# Substitutions in a helical minibinder against a response regulator receiver domain

The starting design was an 84-residue helical minibinder, modelled with its first two helices against a response regulator receiver domain-containing protein from *Fulvimarina manganoxydans*. All structures and outcomes described here were computed, not measured.

Target sequence: MSMSVVIVEDEALIALDLEGIVEDAGFTVAGIAIDMAEALSIVAAAKVDVAIVDLRLAKGCSGLETARHLRMHHGVATLFVSGSMSEDLVRQALSLAPVGFVEKPFTPTQIRQPLDAAHYLKRHIAL

Starting design: NKGFEALLNLIKQSYELGKKGTEEAIEYFLLIHDKAIEALQILIKKYPEELKEEVEENKKLIEEFKKFYEENKEKLKKIKEENQ

In silico complex, binder last:
Amino acid sequence: MSMSVVIVEDEALIALDLEGIVEDAGFTVAGIAIDMAEALSIVAAAKVDVAIVDLRLAKGCSGLETARHLRMHHGVATLFVSGSMSEDLVRQALSLAPVGFVEKPFTPTQIRQPLDAAHYLKRHIAL
Amino acid sequence: NKGFEALLNLIKQSYELGKKGTEEAIEYFLLIHDKAIEALQILIKKYPEELKEEVEENKKLIEEFKKFYEENKEKLKKIKEENQ
């Protein structure tokens, strides 16, 4: 019944804000990861339905590559967030058919609505 | 209904991106539209009385999305045929 979400975000205050929004929406947070290695460890240990992924992670870590791996190998749908997005990065991210793109700063509604869509799609249609 | 609103907003976001006209954004819209419309149809069949008014209230917007979908689906199909 409850959708499980992993948060891939290296800025701690933003990650905690997202965690609160996800929980307030009625969903479960499976964990918070700062990079791909941590995200992969979380999805290996528990079922995860959606990842909220920052397209630009610290120290050259690729949010896009993280999302690609989670989708291709674990069937995890993606909601992208980012403070700065080039047209080329957006173009590449769209190939993953994300459930949304959200620019920082965001409101809780901007996160909740795409998660609700993902929840309903997951119940009735493959993502 | 939360499901109806969420699915409609998903199509709307993809439509706004698709209107910018890049091939990737158009392909994204086409995929999202297919999945979200299929989900909406299932929802409407399950709860026809609950959703009847919501569908009518959003009929013009849904038709706008469908029109854009058909226009771009045919355009991409012709491009692929010409490239073969």
């Amino acid at each position: 019944m409850s959708m499980s979400v992993v948060i891939v975000e290296d800025e701690a205050l933003i990650a905690l804000d997202l965690e609160g929004i996800v929980e307030d929406a009625g969903f479960t947070v499976a964990g918070i990861a700062i990079d791909m290695a941590e995200a992969l460890s979380i999805v290996a240990a528990a079922k995860v339905d959606v990842a909220i992924v920052d397209l630009r992670l610290a120290k050259g870590c690729s949010g896009l590559e993280t999302a690609r791996h989670l989708r291709m190998h674990h069937g995890v749908a993606t909601l992208f967030v980012s403070g700065s997005m080039s047209e080329d990065l957006v173009r590449q991210a769209l190939s993953l058919a994300p459930v949304g793109f959200v620019e920082k700063p965001f409101t809780p509604t901007q996160i909740r609505q795409p998660l609700d869509a993902a929840h309903y799609l997951k119940r009735h249609i493959a993502l | 209904n939360k499901g109806f609103e969420a699915l409609l907003n998903l199509i709307k976001q993809s439509y706004e991106l698709g209107k910018k006209g890049t091939e990737e954004a158009i392909e994204y819209f086409l995929l999202i539209h297919d999945k979200a419309i299929e989900a909406l149809q299932i929802l409407i069949k399950k709860y026809p009385e609950e959703l009847k008014e919501e569908v009518e209230e959003n009929k013009k917007l849904i038709e706008e999305f469908k029109k854009f979908y058909e226009e771009n689906k045919e355009k991409l199909k012709k491009i692929k045929e010409e490239n073969q």

On binder helix 1, Ala6, Leu7 and Leu10 covered a largely nonpolar surface formed by target Val99, Asp116, Ala117, Tyr120 and Leu121. Binder Asn9 met target Gln113, and binder Gln13 hydrogen-bonded to the backbone of target Phe101.

On binder helix 2, Glu24 formed a salt bridge with target Arg91, while Tyr28 and Lys35 hydrogen-bonded to the target backbone at Pro98 and Ala126, respectively. Further along, binder Glu38 rested against target Ile125, and binder Ala39 and Leu43 against target Tyr120.

Each variant was compared with its parent, the best design at that point. Residues below belong to the binder unless assigned to the target.

## 1. Ala6Leu

Ala6Leu, in helix 1, was predicted to be strongly deleterious. Alanine had fitted against target Asp116 and Ala117, whereas the leucine variant could not be placed reliably. The space probably accommodated only a small side chain.

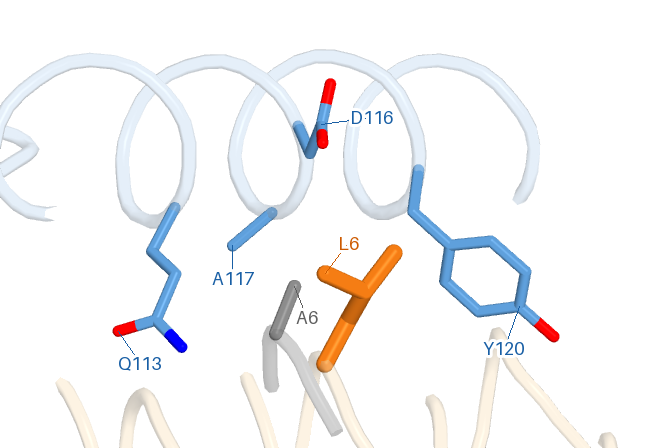
Ala6Leu, with the old side chain in gray, the new one in orange, and target Gln113, Asp116, Ala117 and Tyr120 in blue. Throughout, dashed lines are the polar contacts of just the one model drawn; the text counts only contacts that most of the models share.

## 2. Phe68Ala

Phe68Ala, in helix 3, was computed to be favorable and was carried forward. Neither side chain made a persistent contact with the target, so the contacts did not explain the gain.

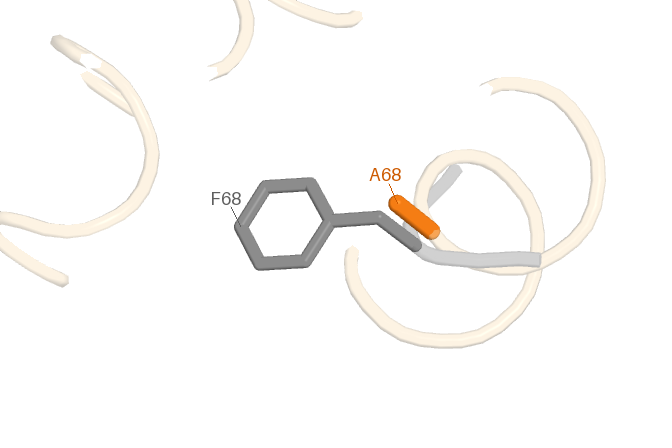
Phe68Ala, with no target residue near enough to be drawn.

## 3. Asn9Leu, Glu24Gln and Tyr28Lys

Together, Asn9Leu, Glu24Gln and Tyr28Lys were computed to be highly unfavorable, leaving no dependable binding mode. In the parent, Asn9 hydrogen-bonded to target Gln113, Glu24 paired with target Arg91, and Tyr28 covered target Leu94, Ala97 and Pro98. An amide, a negative charge and an aromatic ring were lost at once, and any could have contributed.

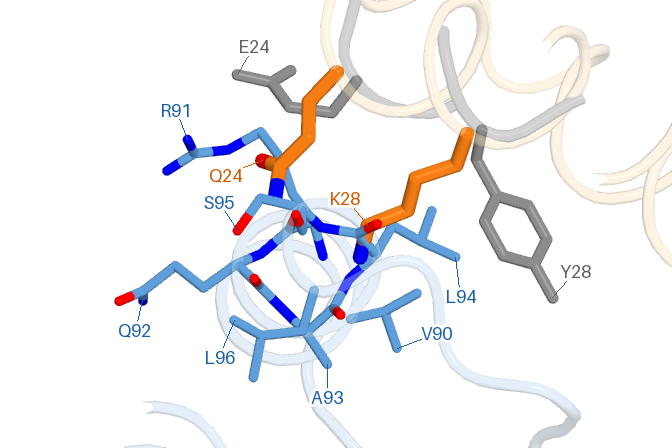
Tyr28Lys and Glu24Gln superposed on the parent's pose, beside target Val90 through Leu96.

## 4. Ile32Thr

The helix 2 substitution Ile32Thr was predicted to be neutral and was not retained. Isoleucine had only grazed target Ala97 and Pro98, and threonine made no lasting contact, suggesting a peripheral position. Elsewhere, Leu10 lost contact with target Val99 and Lys35 approached the like-charged target Arg71, without evident cost.

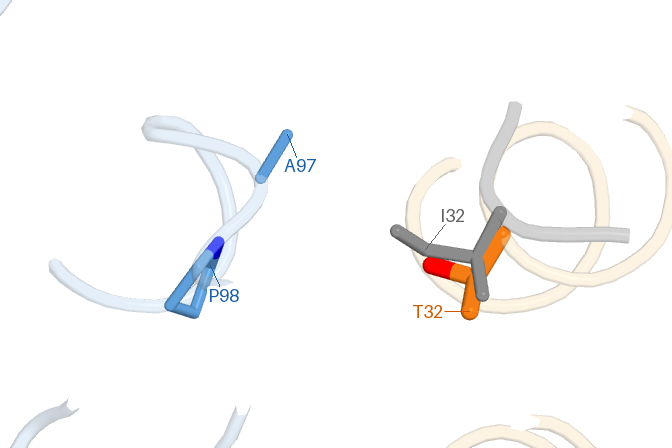
Ile32Thr with target Ala97 and Pro98.

## 5. Ala39Gly

Ala39Gly, in helix 2, was computed to make little difference, and the parent was kept. Both residues lay at the fringe of target Leu121 and Ile125, so the methyl group appeared dispensable. Contacts of Leu7 with target Tyr120 and of Lys35 with target Ile125 lapsed without a clear penalty.

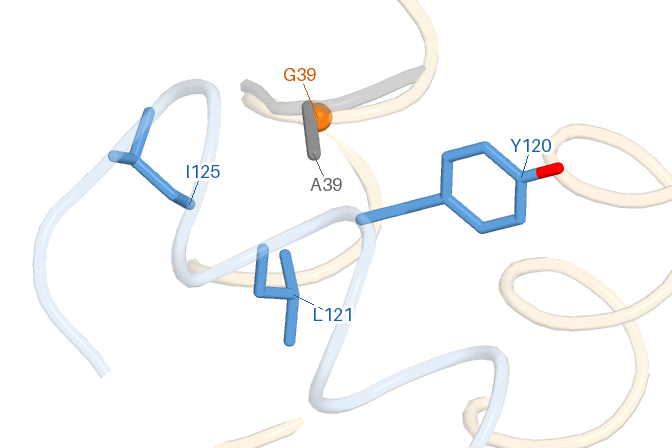
Ala39Gly with target Tyr120, Leu121 and Ile125.

## 6. Lys35Ile

A strongly deleterious effect was predicted for Lys35Ile in helix 2. Lysine had lain along target Ile125 and hydrogen-bonded to the backbone of target Ala126, but isoleucine gave no well-defined complex. A shorter, branched side chain presumably could not replace lysine's reach and charged tip.

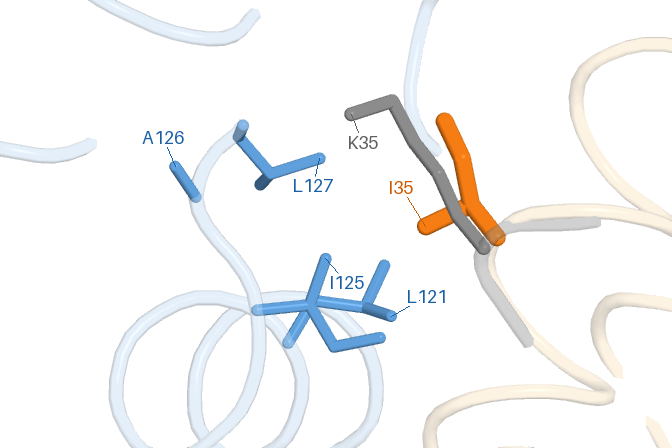
Lys35Ile with target Leu121, Ile125, Ala126 and Leu127.

## 7. Glu24Ile

Glu24Ile, early in helix 2, was computed to be unfavorable. Packing and a salt bridge with target Arg91 gave way to a nonpolar contact with target Leu94, which apparently did not compensate for the lost charge pair.

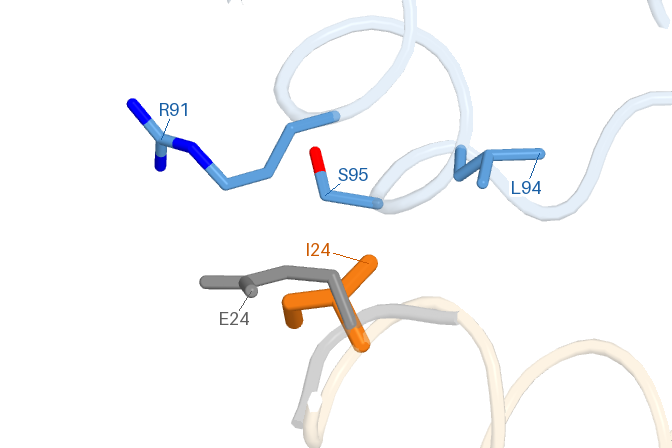
Glu24Ile with target Arg91, Leu94 and Ser95.

## 8. Leu17Asp, Leu31Phe and Ala36Gly

The combination of Leu17Asp, Leu31Phe and Ala36Gly was predicted to be severely deleterious, and the binder's placement became uncertain. Leu17 had rested on target Phe101, while Leu31 and Ala36 only brushed target Ala97 and Leu121, respectively. A charge facing a nonpolar patch, added bulk and a helix-weakening glycine were all plausible causes, but none was isolated.

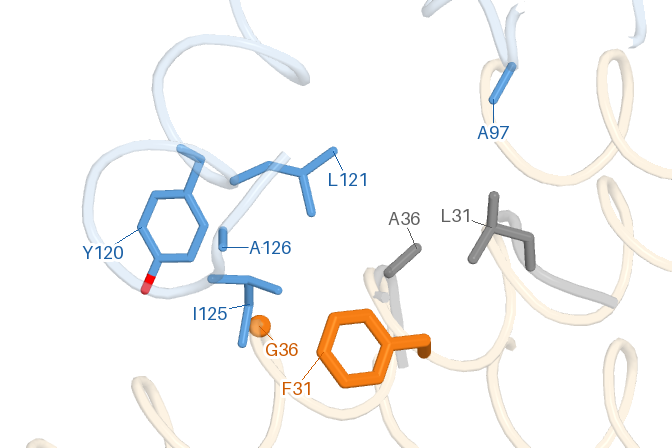
Leu31Phe and Ala36Gly superposed on the parent's pose, with target Ala97, Tyr120, Leu121, Ile125 and Ala126.

## 9. Tyr28Phe, Ala36Arg and Lys46Phe

Tyr28Phe, Ala36Arg and Lys46Phe, all in helix 2, were jointly computed to be very unfavorable, with no reliable complex. Phe28 lacked the hydroxyl that presumably bonded to the backbone of target Pro98, and Arg36 brought bulk and charge near target Leu121. Either might have outweighed any benefit of removing Lys46 from beside the positive target Arg123.

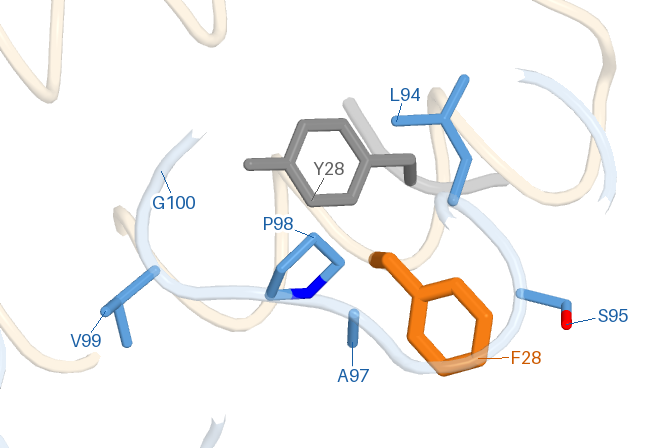
Tyr28Phe superposed on the parent's pose, with target Leu94, Ser95 and Ala97 through Gly100.

## 10. Leu7Val, Lys35Asn and Tyr69Lys

The variant carrying Leu7Val, Lys35Asn and Tyr69Lys was predicted to be strongly deleterious and had no settled position on the target. Two interface residues were shortened: Leu7, which had met target Tyr120 and Leu121, and Lys35, which had reached target Ile125 and Ala126. Tyr69, in helix 3, had made no regular target contact. The result was consistent with sensitivity at position 35 but did not isolate it.

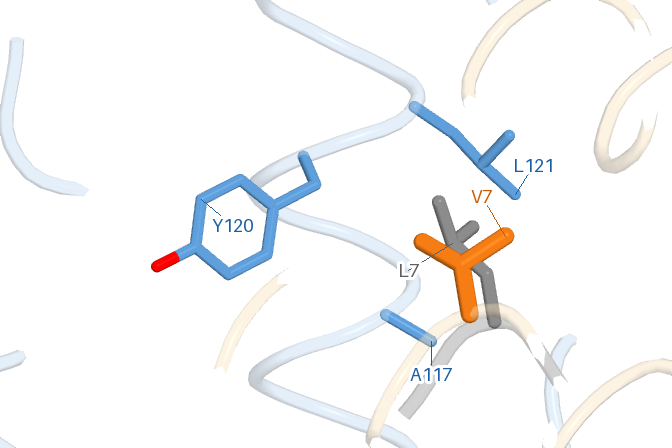
Leu7Val with target Ala117, Tyr120 and Leu121.

## 11. Asn9Leu

On its own, Asn9Leu in helix 1 was computed to be unfavorable. Leucine still touched target Gln113 but could not reproduce asparagine's hydrogen bond, suggesting that this glutamine was better served by a polar partner.

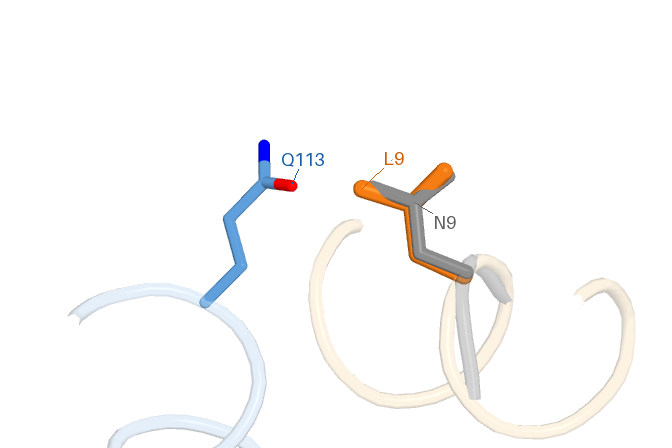
Asn9Leu with target Gln113.

## 12. Lys46Leu

Lys46Leu, at the end of helix 2, was predicted to be neutral and was not adopted. It removed a positive charge near target Arg123 and left a glancing contact with target His124. Any repulsion at this edge was probably minor.

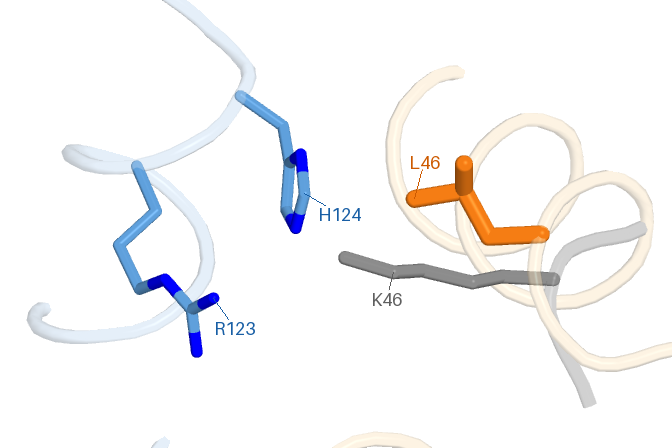
Lys46Leu with target Arg123 and His124.

## 13. Ala25Leu

For Ala25Leu, in helix 2, the computed effect was highly unfavorable. Alanine had made only marginal contact with target Leu94, yet the variant could not be positioned with confidence. Leucine may have crowded either the interface or the binder's own helices.

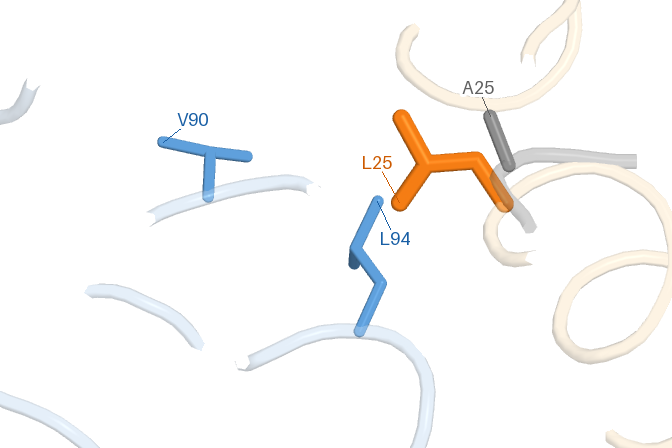
Ala25Leu superposed on the parent's pose, with target Val90 and Leu94.

## 14. Gly3Glu

Gly3Glu, near the start of helix 1, was predicted to be strongly beneficial, and this variant became the parent. Glycine had made no persistent contact, whereas glutamate lay against target Tyr120. Ala6 also gained contact with target Gln113, Lys20 formed a salt bridge with target Glu87, and the Leu43 backbone hydrogen-bonded to target Tyr120. Ile42 lost contact with target His124, and Lys46 no longer neighbored target Arg123. Fuller enclosure of the tyrosine, perhaps helped by a more stable first helical turn, could explain the gain.

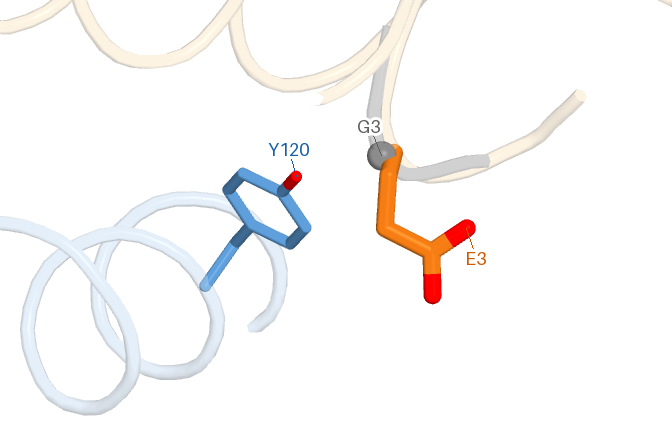
Gly3Glu with target Tyr120.

## 15. Tyr47Asn

The loop substitution Tyr47Asn was computed to be neutral and was not kept. Neither residue consistently engaged the target, in keeping with a position outside the interface.

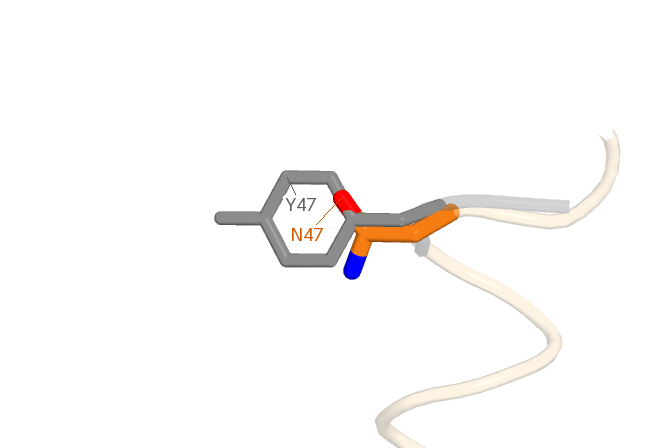
Tyr47Asn, with no target residue close enough to appear.

## 16. Tyr28Trp

Tyr28Trp was predicted to be neutral, so tyrosine was retained. Tryptophan preserved the contacts with target Leu94, Ala97 and Pro98, including the backbone hydrogen bond, which an indole NH can also donate. It additionally reached target Gly100 and Phe101, but this was possibly offset by Leu10 losing target Val99 and Gln13 losing target Gly100.

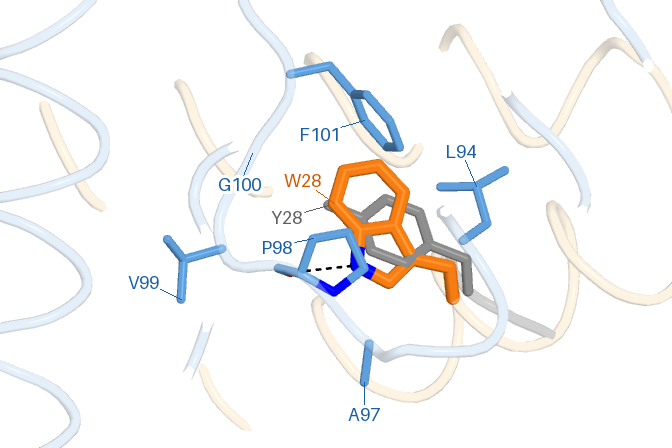
Tyr28Trp with target Leu94 and Ala97 through Phe101.

## 17. Lys35Ser

Lys35Ser was computed to be strongly unfavorable. Lysine's packing against target Ile125 and hydrogen bond to target Ala126 dwindled to faint contacts with target Leu121, Ile125, Ala126 and Leu127. Since both nonpolar and polar replacements had fared poorly, lysine's length, perhaps with its charge, seemed important.

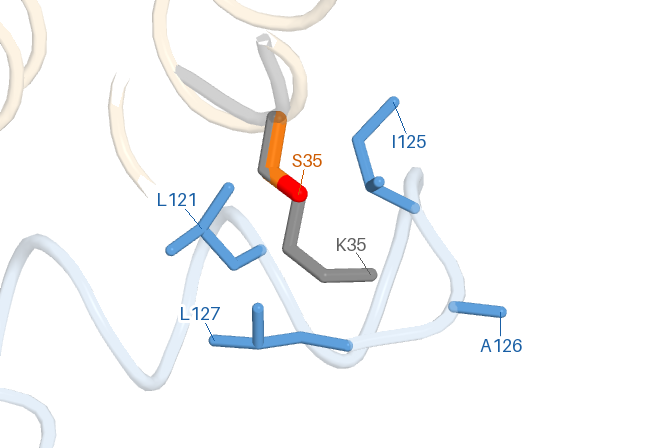
Lys35Ser with target Leu121, Ile125, Ala126 and Leu127.

## 18. Leu17Phe, His33Tyr and Lys66Glu

Leu17Phe, His33Tyr and Lys66Glu were together predicted to be beneficial, and all were carried forward. In helix 1, Leu17 had contacted only target Phe101, whereas Phe17 spanned target Val90, Leu94 and Phe101. Positions 33 (helix 2) and 66 (helix 3) had no sustained target contact before or after. Broader nonpolar coverage was a plausible explanation, although no variant isolated it.

Elsewhere, Gln13 shifted its packing from target Gly100 to Phe101, and Lys20 lost its salt bridge. Lys35 also lost its hydrogen bond to target Ala126, suggesting that this bond alone did not account for lysine's value.

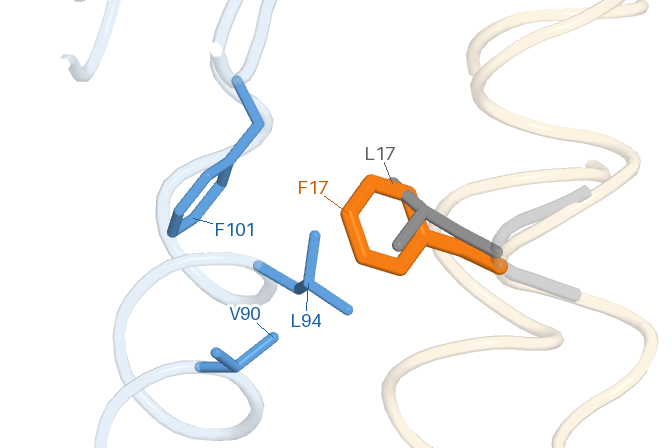
Leu17Phe with target Val90, Leu94 and Phe101.

## 19. Leu43Glu

An unfavorable effect was computed for Leu43Glu in helix 2. Glutamate kept both the packing and the backbone hydrogen bond with target Tyr120 and added another hydrogen bond to it, while Lys35 no longer lay near target Arg71. These contacts did not explain the decline, though partly burying a charge may have been costly.

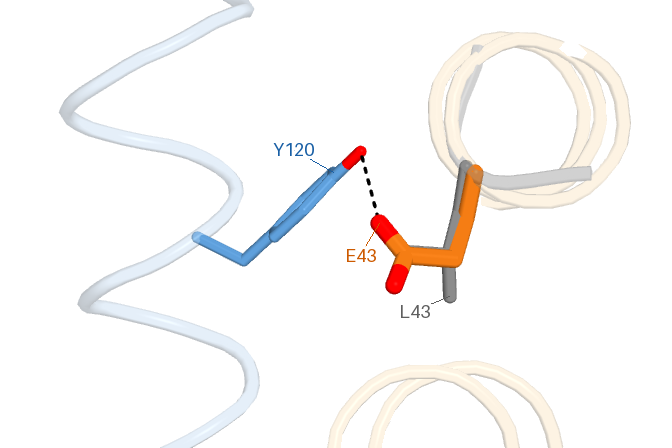
Leu43Glu with target Tyr120.

## Final design and target preferences

The best design was variant 18, which carried Gly3Glu, Leu17Phe, His33Tyr, Lys66Glu and Phe68Ala. It was computed to be far more favorable than the starting design, with a confidently modelled interface.

Final design: NKEFEALLNLIKQSYEFGKKGTEEAIEYFLLIYDKAIEALQILIKKYPEELKEEVEENKKLIEEFEKAYEENKEKLKKIKEENQ

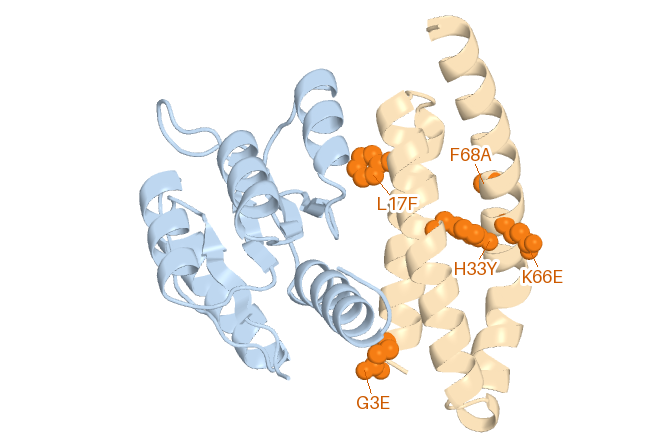
The final complex, with the target in pale blue, the binder in pale orange, and side chains differing from the start as orange spheres.

The predictions favored a binder covering two largely nonpolar regions. Around target Ala117, Tyr120 and Leu121, the interface was carried by Glu3, a small residue at position 6, and leucines at positions 7, 10 and 43. Across target Val90, Leu94, Pro98 and Phe101, it used a hydrophobic residue at position 17 and an aromatic hydrogen-bond donor, tyrosine or tryptophan, at position 28. Around these regions, the predictions preferred asparagine at position 9 near target Gln113, glutamate at position 24 opposite target Arg91, and the long lysine at position 35 beside target Ile125.

They argued against adding bulk at Ala6 or Ala25, shortening Lys35, making position 9 or 24 nonpolar, and placing a negative charge at position 43.